The nanobody covered a largely helical patch on a histone acetyltransferase from Rhabditida nematodes, a surface where aromatic and aliphatic side chains lay among charged ones. Every structure and binding outcome described here was predicted by computation, and none was measured.

The target sequence, possibly a single domain of the enzyme: MTFDIVGSLPTPDPPALSKPWHQSVNKDLRNHIVGKIVKEIFPSIDSAAMQDQRIKDLILYARKVEKERFETASDKEEYYYLLAEHIYKIRKYLQEKKNRRLEQSQRSGDDPSLPSL

The starting nanobody: DVQLVESGGGVVQPGGSLRLSCVASGYISSFAVVGWYRQAPGKEREKVAHIFWDGSTTYADSAKGRFTISRDESKNTVYLQMNSLRPEDTAAYYCRAVGSDNLDIYWGQGTLVTVSS

This is the structural model for those sequences.
């Protein structure tokens, strides 16, 4: 059973300027999306992690990402696609970072003292 | 390696009907949103219709009253019923979606619709 961060999130701020399509998106959906962004970056989040300042900062980042897209999208479908595009970029960045760590670990274990040619 | 697969395109006379289908290739549990887009030769791609996880729909003005988007949740398949087709509906039709669980974006390769006398 995985931890559901959504119940721990504060209520999202209303947009600076309301648009007609905003009425079809409730606060629970908005917080669900924030939770997805957080889990994309820190998949093993649990209730103890919620006390960690780094996790609080991650939640603030995720909140900002969601709110900016909620405010800028011209309709509900664009809101979903803008968020999905950002999550895709996060996912790619994290995979590239993971691949570089694995390559460095393998080189260090084999021969860290010699340059490669 | 999930991809959307469109089918149902073809050649039809003005006033005719076609039903397009969009189904995930491989396993996906559900869509948060699925949309149909079209691109006529020499024109920019434009929205046609969207259906969301809760069953709500939106339509471009050019589609209202003539096209109906619908979903079969058990098959992860979305349909676009196109009635009263006009020559200006001639285009390549593309399916685009966001997965409910992973918020990944999926694209189809397109299906051609030609409306000519």
């Amino acid at each position: 059973m995985t931890f559901d961060i959504v119940g721990s999130l504060p209520t999202p701020d209303p947009p600076a300027l309301s648009k007609p399509w905003h009425q079809s998106v409730n606060k629970d959906l908005r917080n669900h999306i924030v939770g997805k962004i957080v889990k994309e970056i820190f998949p093993s989040i649990d209730s103890a992690a919620m006390q960690d300042q780094r996790i609080k900062d991650l939640i603030l980042y995720a909140r900002k990402v969601e709110k900016e897209r909620f405010e800028t999208a011209s309709d509900k479908e664009e809101y979903y696609y803008l968020l999905a595009e950002h999550i895709y970029k996060i996912r790619k960045y994290l995979q590239e970072k993971k691949n570089r760590r694995l390559e460095q670990s393998q080189r260090s274990g084999d021969d860290p003292s010699l340059p490669s040619l | 390696d999930v991809q959307l697969v469109e089918s149902g395109g073809g050649v039809v006379q003005p006033g005719g009907s076609l039903r397009l289908s969009c189904v995930a290739s491989g396993y996906i549990s559900s869509f948060a949103v699925v949309g149909w887009y079209r691109q006529a030769p020499g024109k920019e791609r434009e929205k046609v219709a969207h259906i969301f996880w809760d069953g709500s729909t939106t339509y471009a003005d050019s589609a209202k009253g003539r096209f109906t988007i619908s979903r079969d949740e058990s098959k992860n398949t979305v349909y676009l019923q196109m009635n009263s087709l006009r020559p200006e509906d001639t285009a390549a039709y593309y399916c685009r979606a966001v997965g409910s669980d992973n918020l990944d974006i999926y694209w189809g390769q397109g299906t051609l619709v030609t409306v000519s006398s």

Residues were numbered sequentially along each chain, without an antibody numbering scheme. At the outset, the binder's CDR1 rested on target Y80, CDR2 lay against K76, E77, Y80 and Y81, and CDR3 reached across to K36, A84, I87 and R91. Framework K47 paired with the target's D75 and E77. Each variant was built on, and compared with, the best design so far, the incumbent.

The first variant combined S100N and N102T in CDR3, and its predicted hold on the target was firmer. S100 had only grazed target K36, whereas N100 made a hydrogen bond to it involving the backbone. T102 kept the backbone hydrogen bond that N102 had made with target R91, while binder W53 lost its bond to target Y80. The new link to K36 may have steadied the loop, but neither change was tested alone. Both were carried forward.

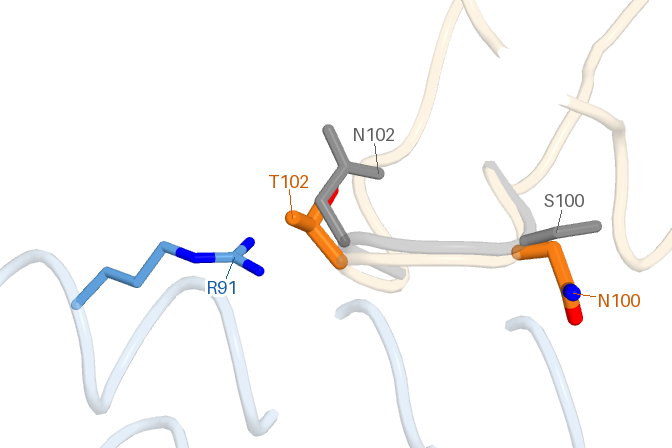
S100N and N102T are shown with target R91, with old side chains in gray, new ones in orange and target residues in blue. Dashes in these pictures mark polar contacts in a single prediction; the description keeps to bonds found in a majority of the models.

Next came H50Y in CDR2 with R96W in CDR3, and the predicted result was far worse. H50 had packed against target E77, and R96 had lain against target Y81 with a backbone hydrogen bond to it. The variant could not be placed reliably on the target. Two bulkier rings may have crowded this region, though either change could have been responsible.

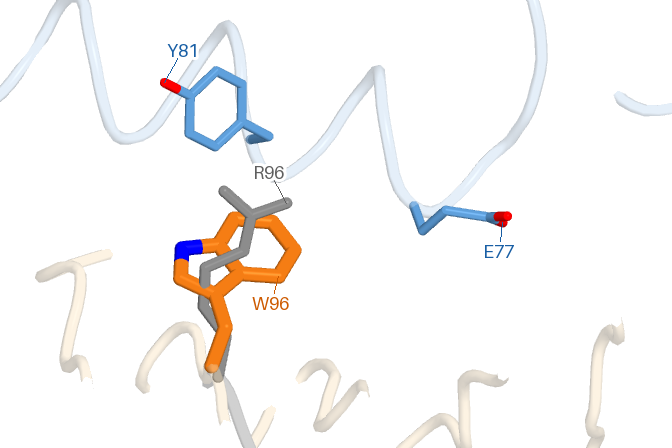
R96W is shown with target E77 and Y81.

N100I, in CDR3, was expected to lower affinity sharply. The asparagine had been hydrogen-bonded to target K36 through the backbone, and with isoleucine no dependable complex emerged. Since the starting serine had also been compatible with binding in the model, I inferred that this position suited a small polar residue better than a branched, greasy one.

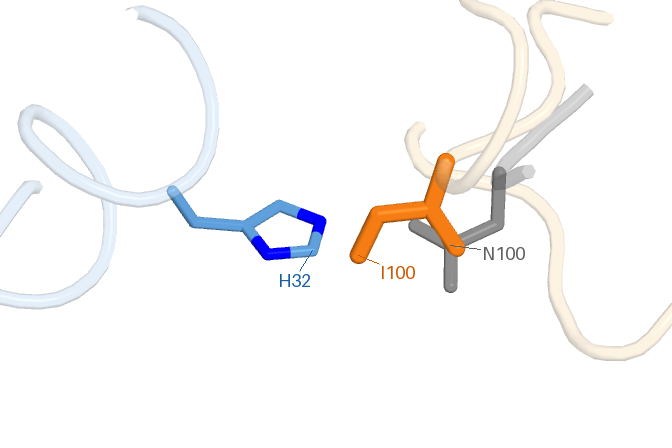
N100I is shown with target H32.

Variant V98A, also in CDR3, was predicted to be strongly affinity-lowering. The valine had nestled against target Y80, Y81 and A84, and alanine left the binder without a well-defined position. Removing two methyl groups probably hollowed out a hydrophobic contact in the middle of the interface.

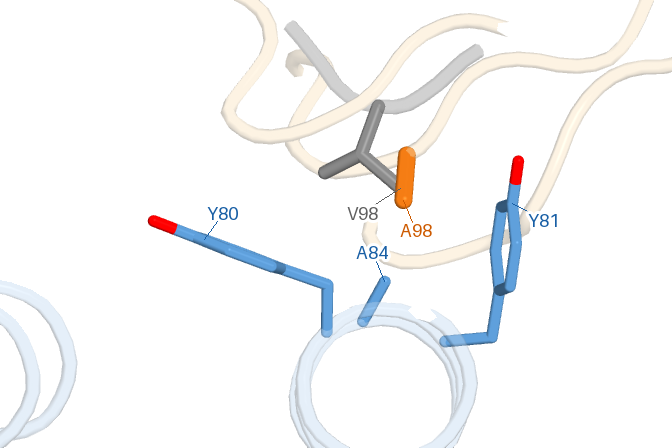
V98A, laid onto the earlier design's pose, is shown with target Y80, Y81 and A84.

Pairing G35S in CDR1 with S56N in CDR2 brought a predicted loss in affinity. G35 had scarcely reached target Y81, while S35 packed against it and formed a hydrogen bond. S56 had brushed target K76, but N56 made no persistent contact. Elsewhere, binder R96 gained a salt bridge to target E85, while binder K47 lost its bridge to E77 and T102 its bond to R91. Those losses may have outweighed the new contacts, although I could not assign them to either change.

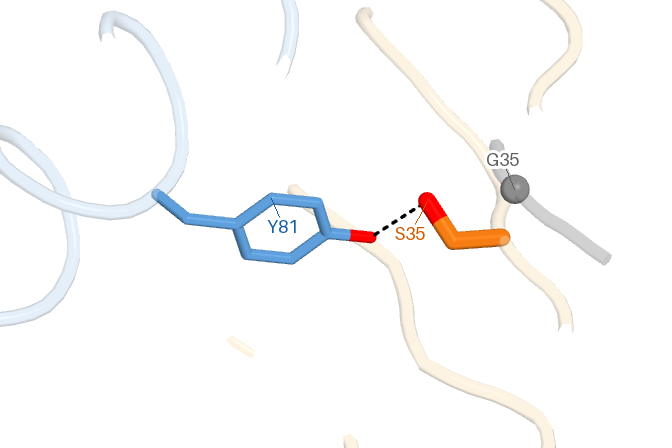
G35S is shown with target Y81.

With A32P in CDR1 and T102N in CDR3, the modelled grip on the target was much looser. A32 had sat against target Y80 and T102 had made its backbone bond to target R91, but the variant settled into no convincing pose. Asparagine had already occupied position 102 in the starting design, so I suspected the proline, which restricts backbone geometry. The pairing left that unproven.

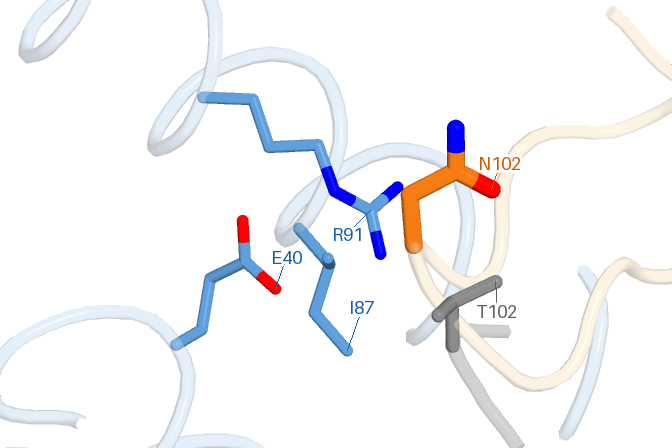
T102N, laid onto the earlier design's pose, is shown with target E40, I87 and R91.

For H50Q in CDR2 together with T102S in CDR3, the computed verdict was much worse. The incumbent had H50 against target E77 and T102 bonded to target R91, whereas the variant gave no trustworthy arrangement to inspect. Serine could in principle have kept a backbone bond, which made the loss of the histidine ring the likelier cause, though the two were not separated.

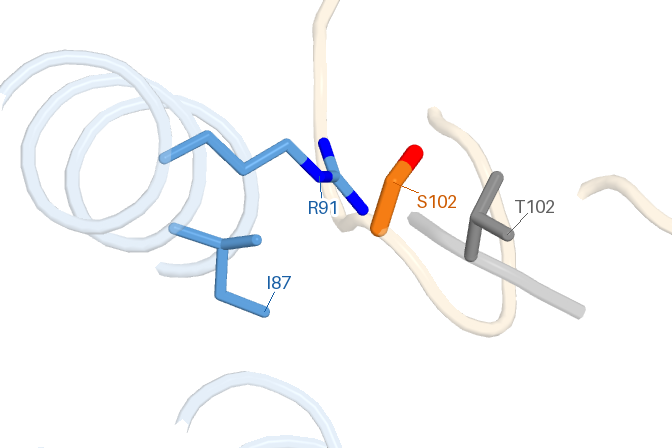
T102S, laid onto the earlier design's pose, is shown with target I87 and R91.

L103V, in CDR3, was expected to weaken binding greatly. Leucine had lain against target K36 and I87, and with valine the docking became uncertain. Valine is shorter and branches closer to the backbone, so it may have been unable to reach the hydrophobic surface offered by the isoleucine and the lysine's aliphatic stem.

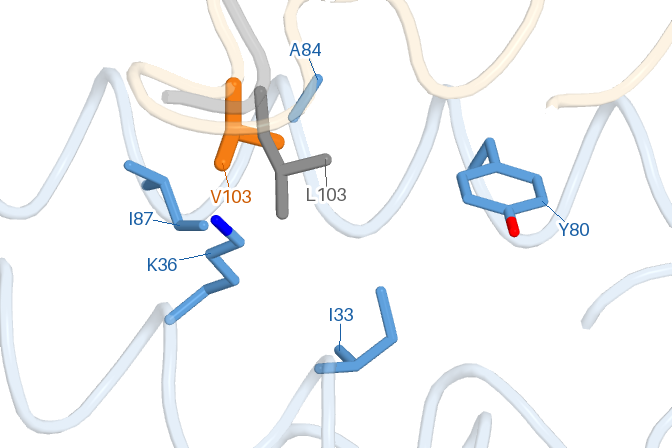
L103V is shown with target I33, K36, Y80, A84 and I87.

The variant carrying F52Y in CDR2 and L103Y in CDR3 came out as affinity-preserving in the prediction. F52 had packed on target K76, E77 and Y80; Y52 kept K76 and Y80 and hydrogen-bonded to the backbone of E77. Y103 retained the leucine's contacts and spread onto target I33, Y80 and A84. There was evidently room for a larger residue at 103, but the extra contacts brought the pair no net benefit, and the incumbent stayed.

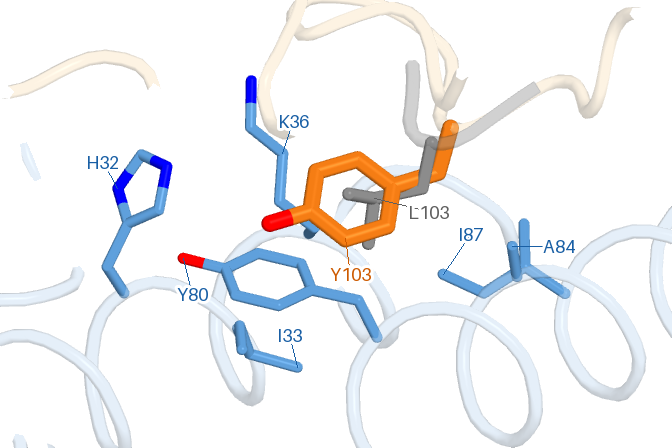
L103Y is shown with target H32, I33, K36, Y80, A84 and I87.

D104P, in CDR3, gave a computed drop in affinity. The aspartate had formed a salt bridge with target R91, which the proline hardly touched. It seemed that an interaction had been given up with nothing to replace it, and proline may also have constrained the loop.

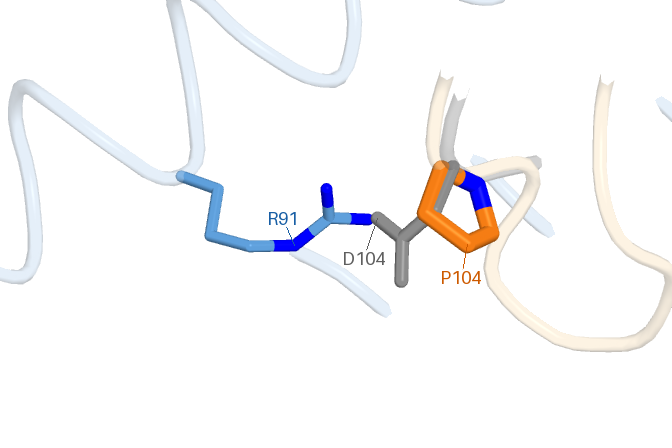
D104P is shown with target R91.

Against the incumbent, R96L in CDR3 had a far looser predicted hold. Arginine had packed against target Y81 alongside a backbone hydrogen bond, and leucine yielded no credible complex. Hydrophobicity alone apparently could not substitute for a long side chain with a flat, charged tip, a type well suited to lying against a tyrosine. This also fitted the earlier result with tryptophan.

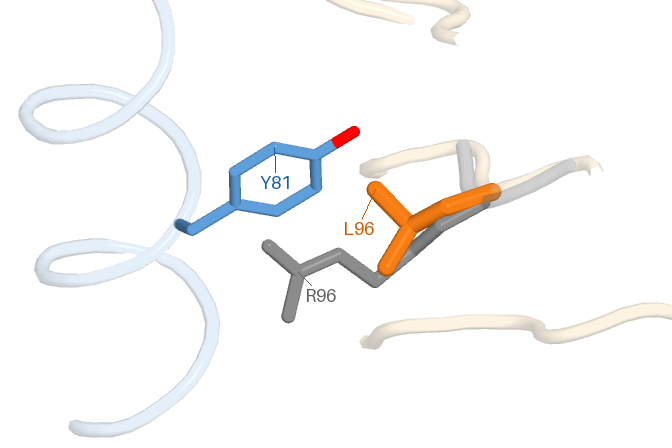
R96L, laid onto the earlier design's pose, is shown with target Y81.

The prediction for H50K, in CDR2, was likewise far worse. Histidine had rested against target E77, and although a lysine might seem a natural partner for glutamate, the binder's placement became unreliable. Taken with the tyrosine and glutamine variants, this suggested that the site needed histidine's compact, polar ring more than a positive charge.

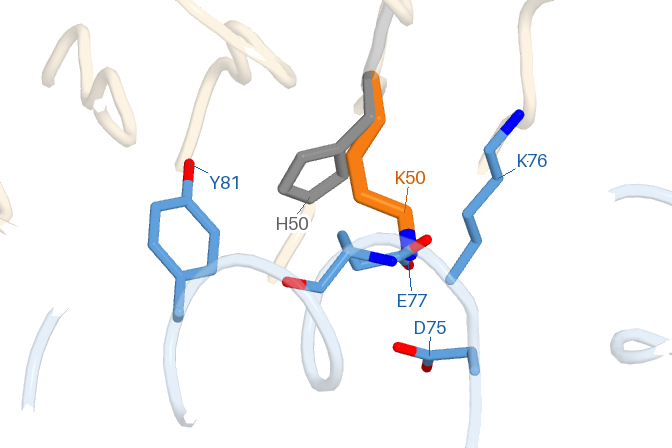
H50K, laid onto the earlier design's pose, is shown with target D75, K76, E77 and Y81.

V33L, in CDR1, was expected to leave affinity essentially intact. Valine had packed on target Y80, and leucine extended to E77 and Y81 as well. Binder H50 also gained a hydrogen bond to Y81, and binder L103 a contact with Y80. The contacts did not explain why no improvement followed, and valine was retained.

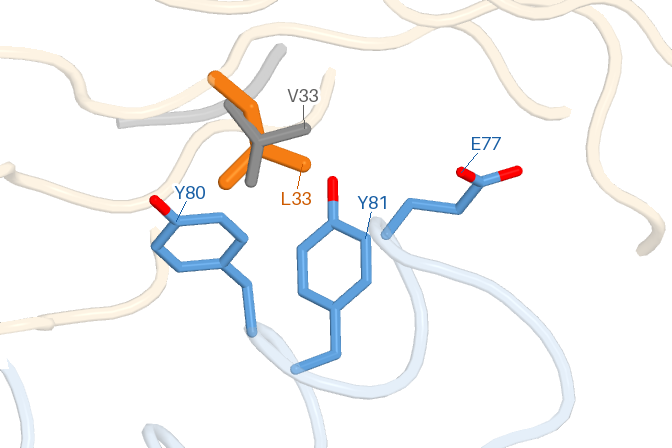
V33L is shown with target E77, Y80 and Y81.

Variant V98K, in CDR3, was modelled as severely affinity-lowering. In place of the valine's packing against target Y80, Y81 and A84, there was no clear binding mode. Lysine probably brought too much length and an unpaired charge into a snug hydrophobic site. With alanine apparently too small, both size and chemistry seemed to matter here.

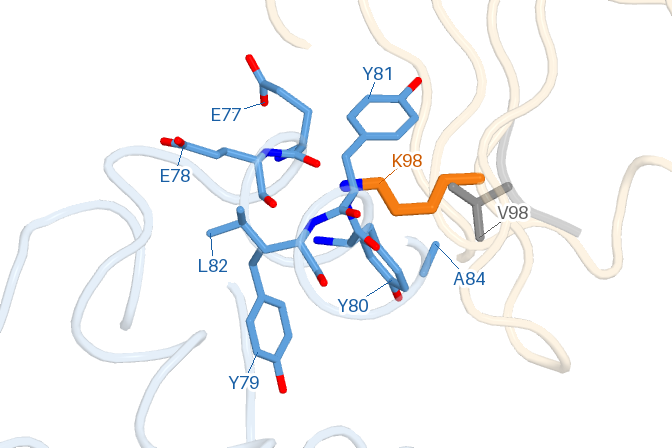
V98K, laid onto the earlier design's pose, is shown with target E77, E78, Y79, Y80, Y81, L82 and A84.

D104Y, in CDR3, produced a predicted gain in affinity. The salt bridge to target R91 gave way to a tyrosine that packed against target E40, I87 and R91 and hydrogen-bonded to E40. Binder L103 picked up target Y80, while T102 lost its backbone bond to R91. Unlike proline, tyrosine seemed to more than repay the lost charge pair, covering a broader surface with its ring while offering a polar hydroxyl. This variant became the incumbent.

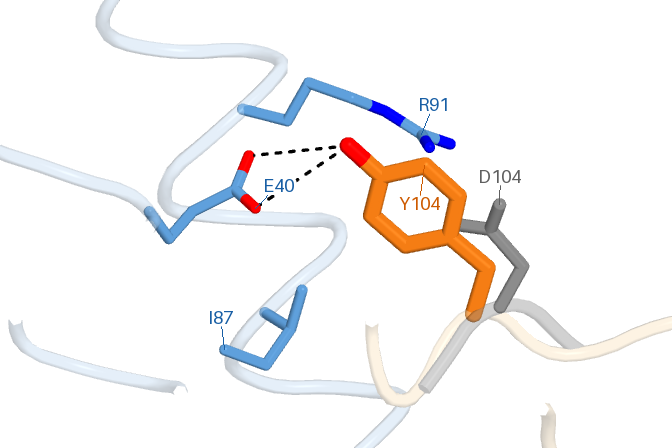
D104Y is shown with target E40, I87 and R91.

With W53L in CDR2, the computed hold on the target was firmer. Neither the tryptophan in the incumbent nor the leucine made a lasting target contact, so direct interactions did not account for the result. Binder H50 gained a hydrogen bond to target Y81, perhaps through a small adjustment of CDR2, but that bond had also appeared with V33L without benefit. W53L was kept.

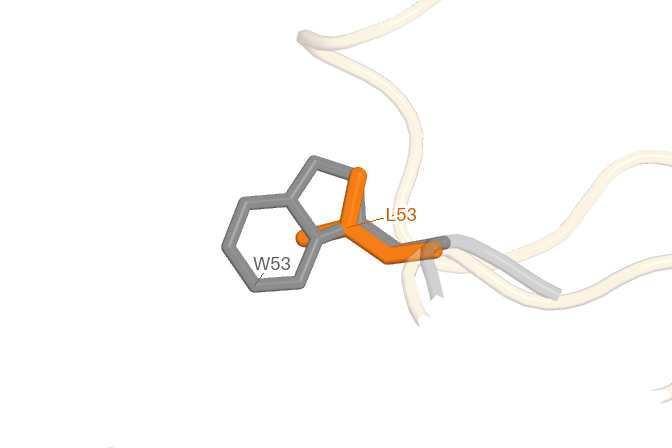
W53L is shown, with no target residue close enough to be drawn.

That variant was the best overall. It carried W53L, S100N, N102T and D104Y, had a confidently modelled interface, and was predicted to bind far better than the starting nanobody. In its complex, N100 hydrogen-bonded to target H32 instead of K36.

The final sequence: DVQLVESGGGVVQPGGSLRLSCVASGYISSFAVVGWYRQAPGKEREKVAHIFLDGSTTYADSAKGRFTISRDESKNTVYLQMNSLRPEDTAAYYCRAVGNDTLYIYWGQGTLVTVSS

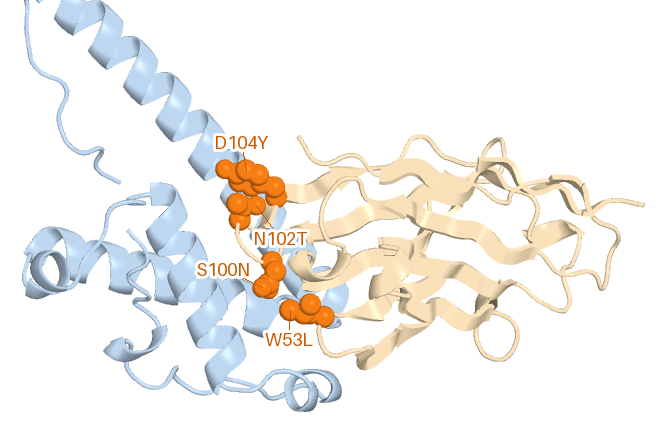
The whole final complex is shown, with the target in pale blue, the binder in pale orange and the side chains that differ from the start as orange spheres.

Taken together, the predictions favored a binder that closely enclosed target Y80 and Y81. That meant a compact hydrophobic valine at binder position 98, histidine at 50 and arginine at 96, supported by nonpolar residues at 32 and 33 and an aromatic ring at 52. Toward target K36, E40, I87 and R91, they favored a small polar residue at 100, a side chain with at least leucine's reach at 103, and tyrosine over aspartate at 104. Leucine was preferred to tryptophan at 53, away from direct contact. Binder K47, D54 and T58 supplied polar partners for target D75, K76 and E77, though they were never varied. The predictions argued against shrinking 98 or 103, putting lysine at 50 or 98, placing branched hydrophobic residues at 96 or 100, and using proline at 104 or, less certainly, 32. Additional contacts alone were no assurance of tighter predicted binding.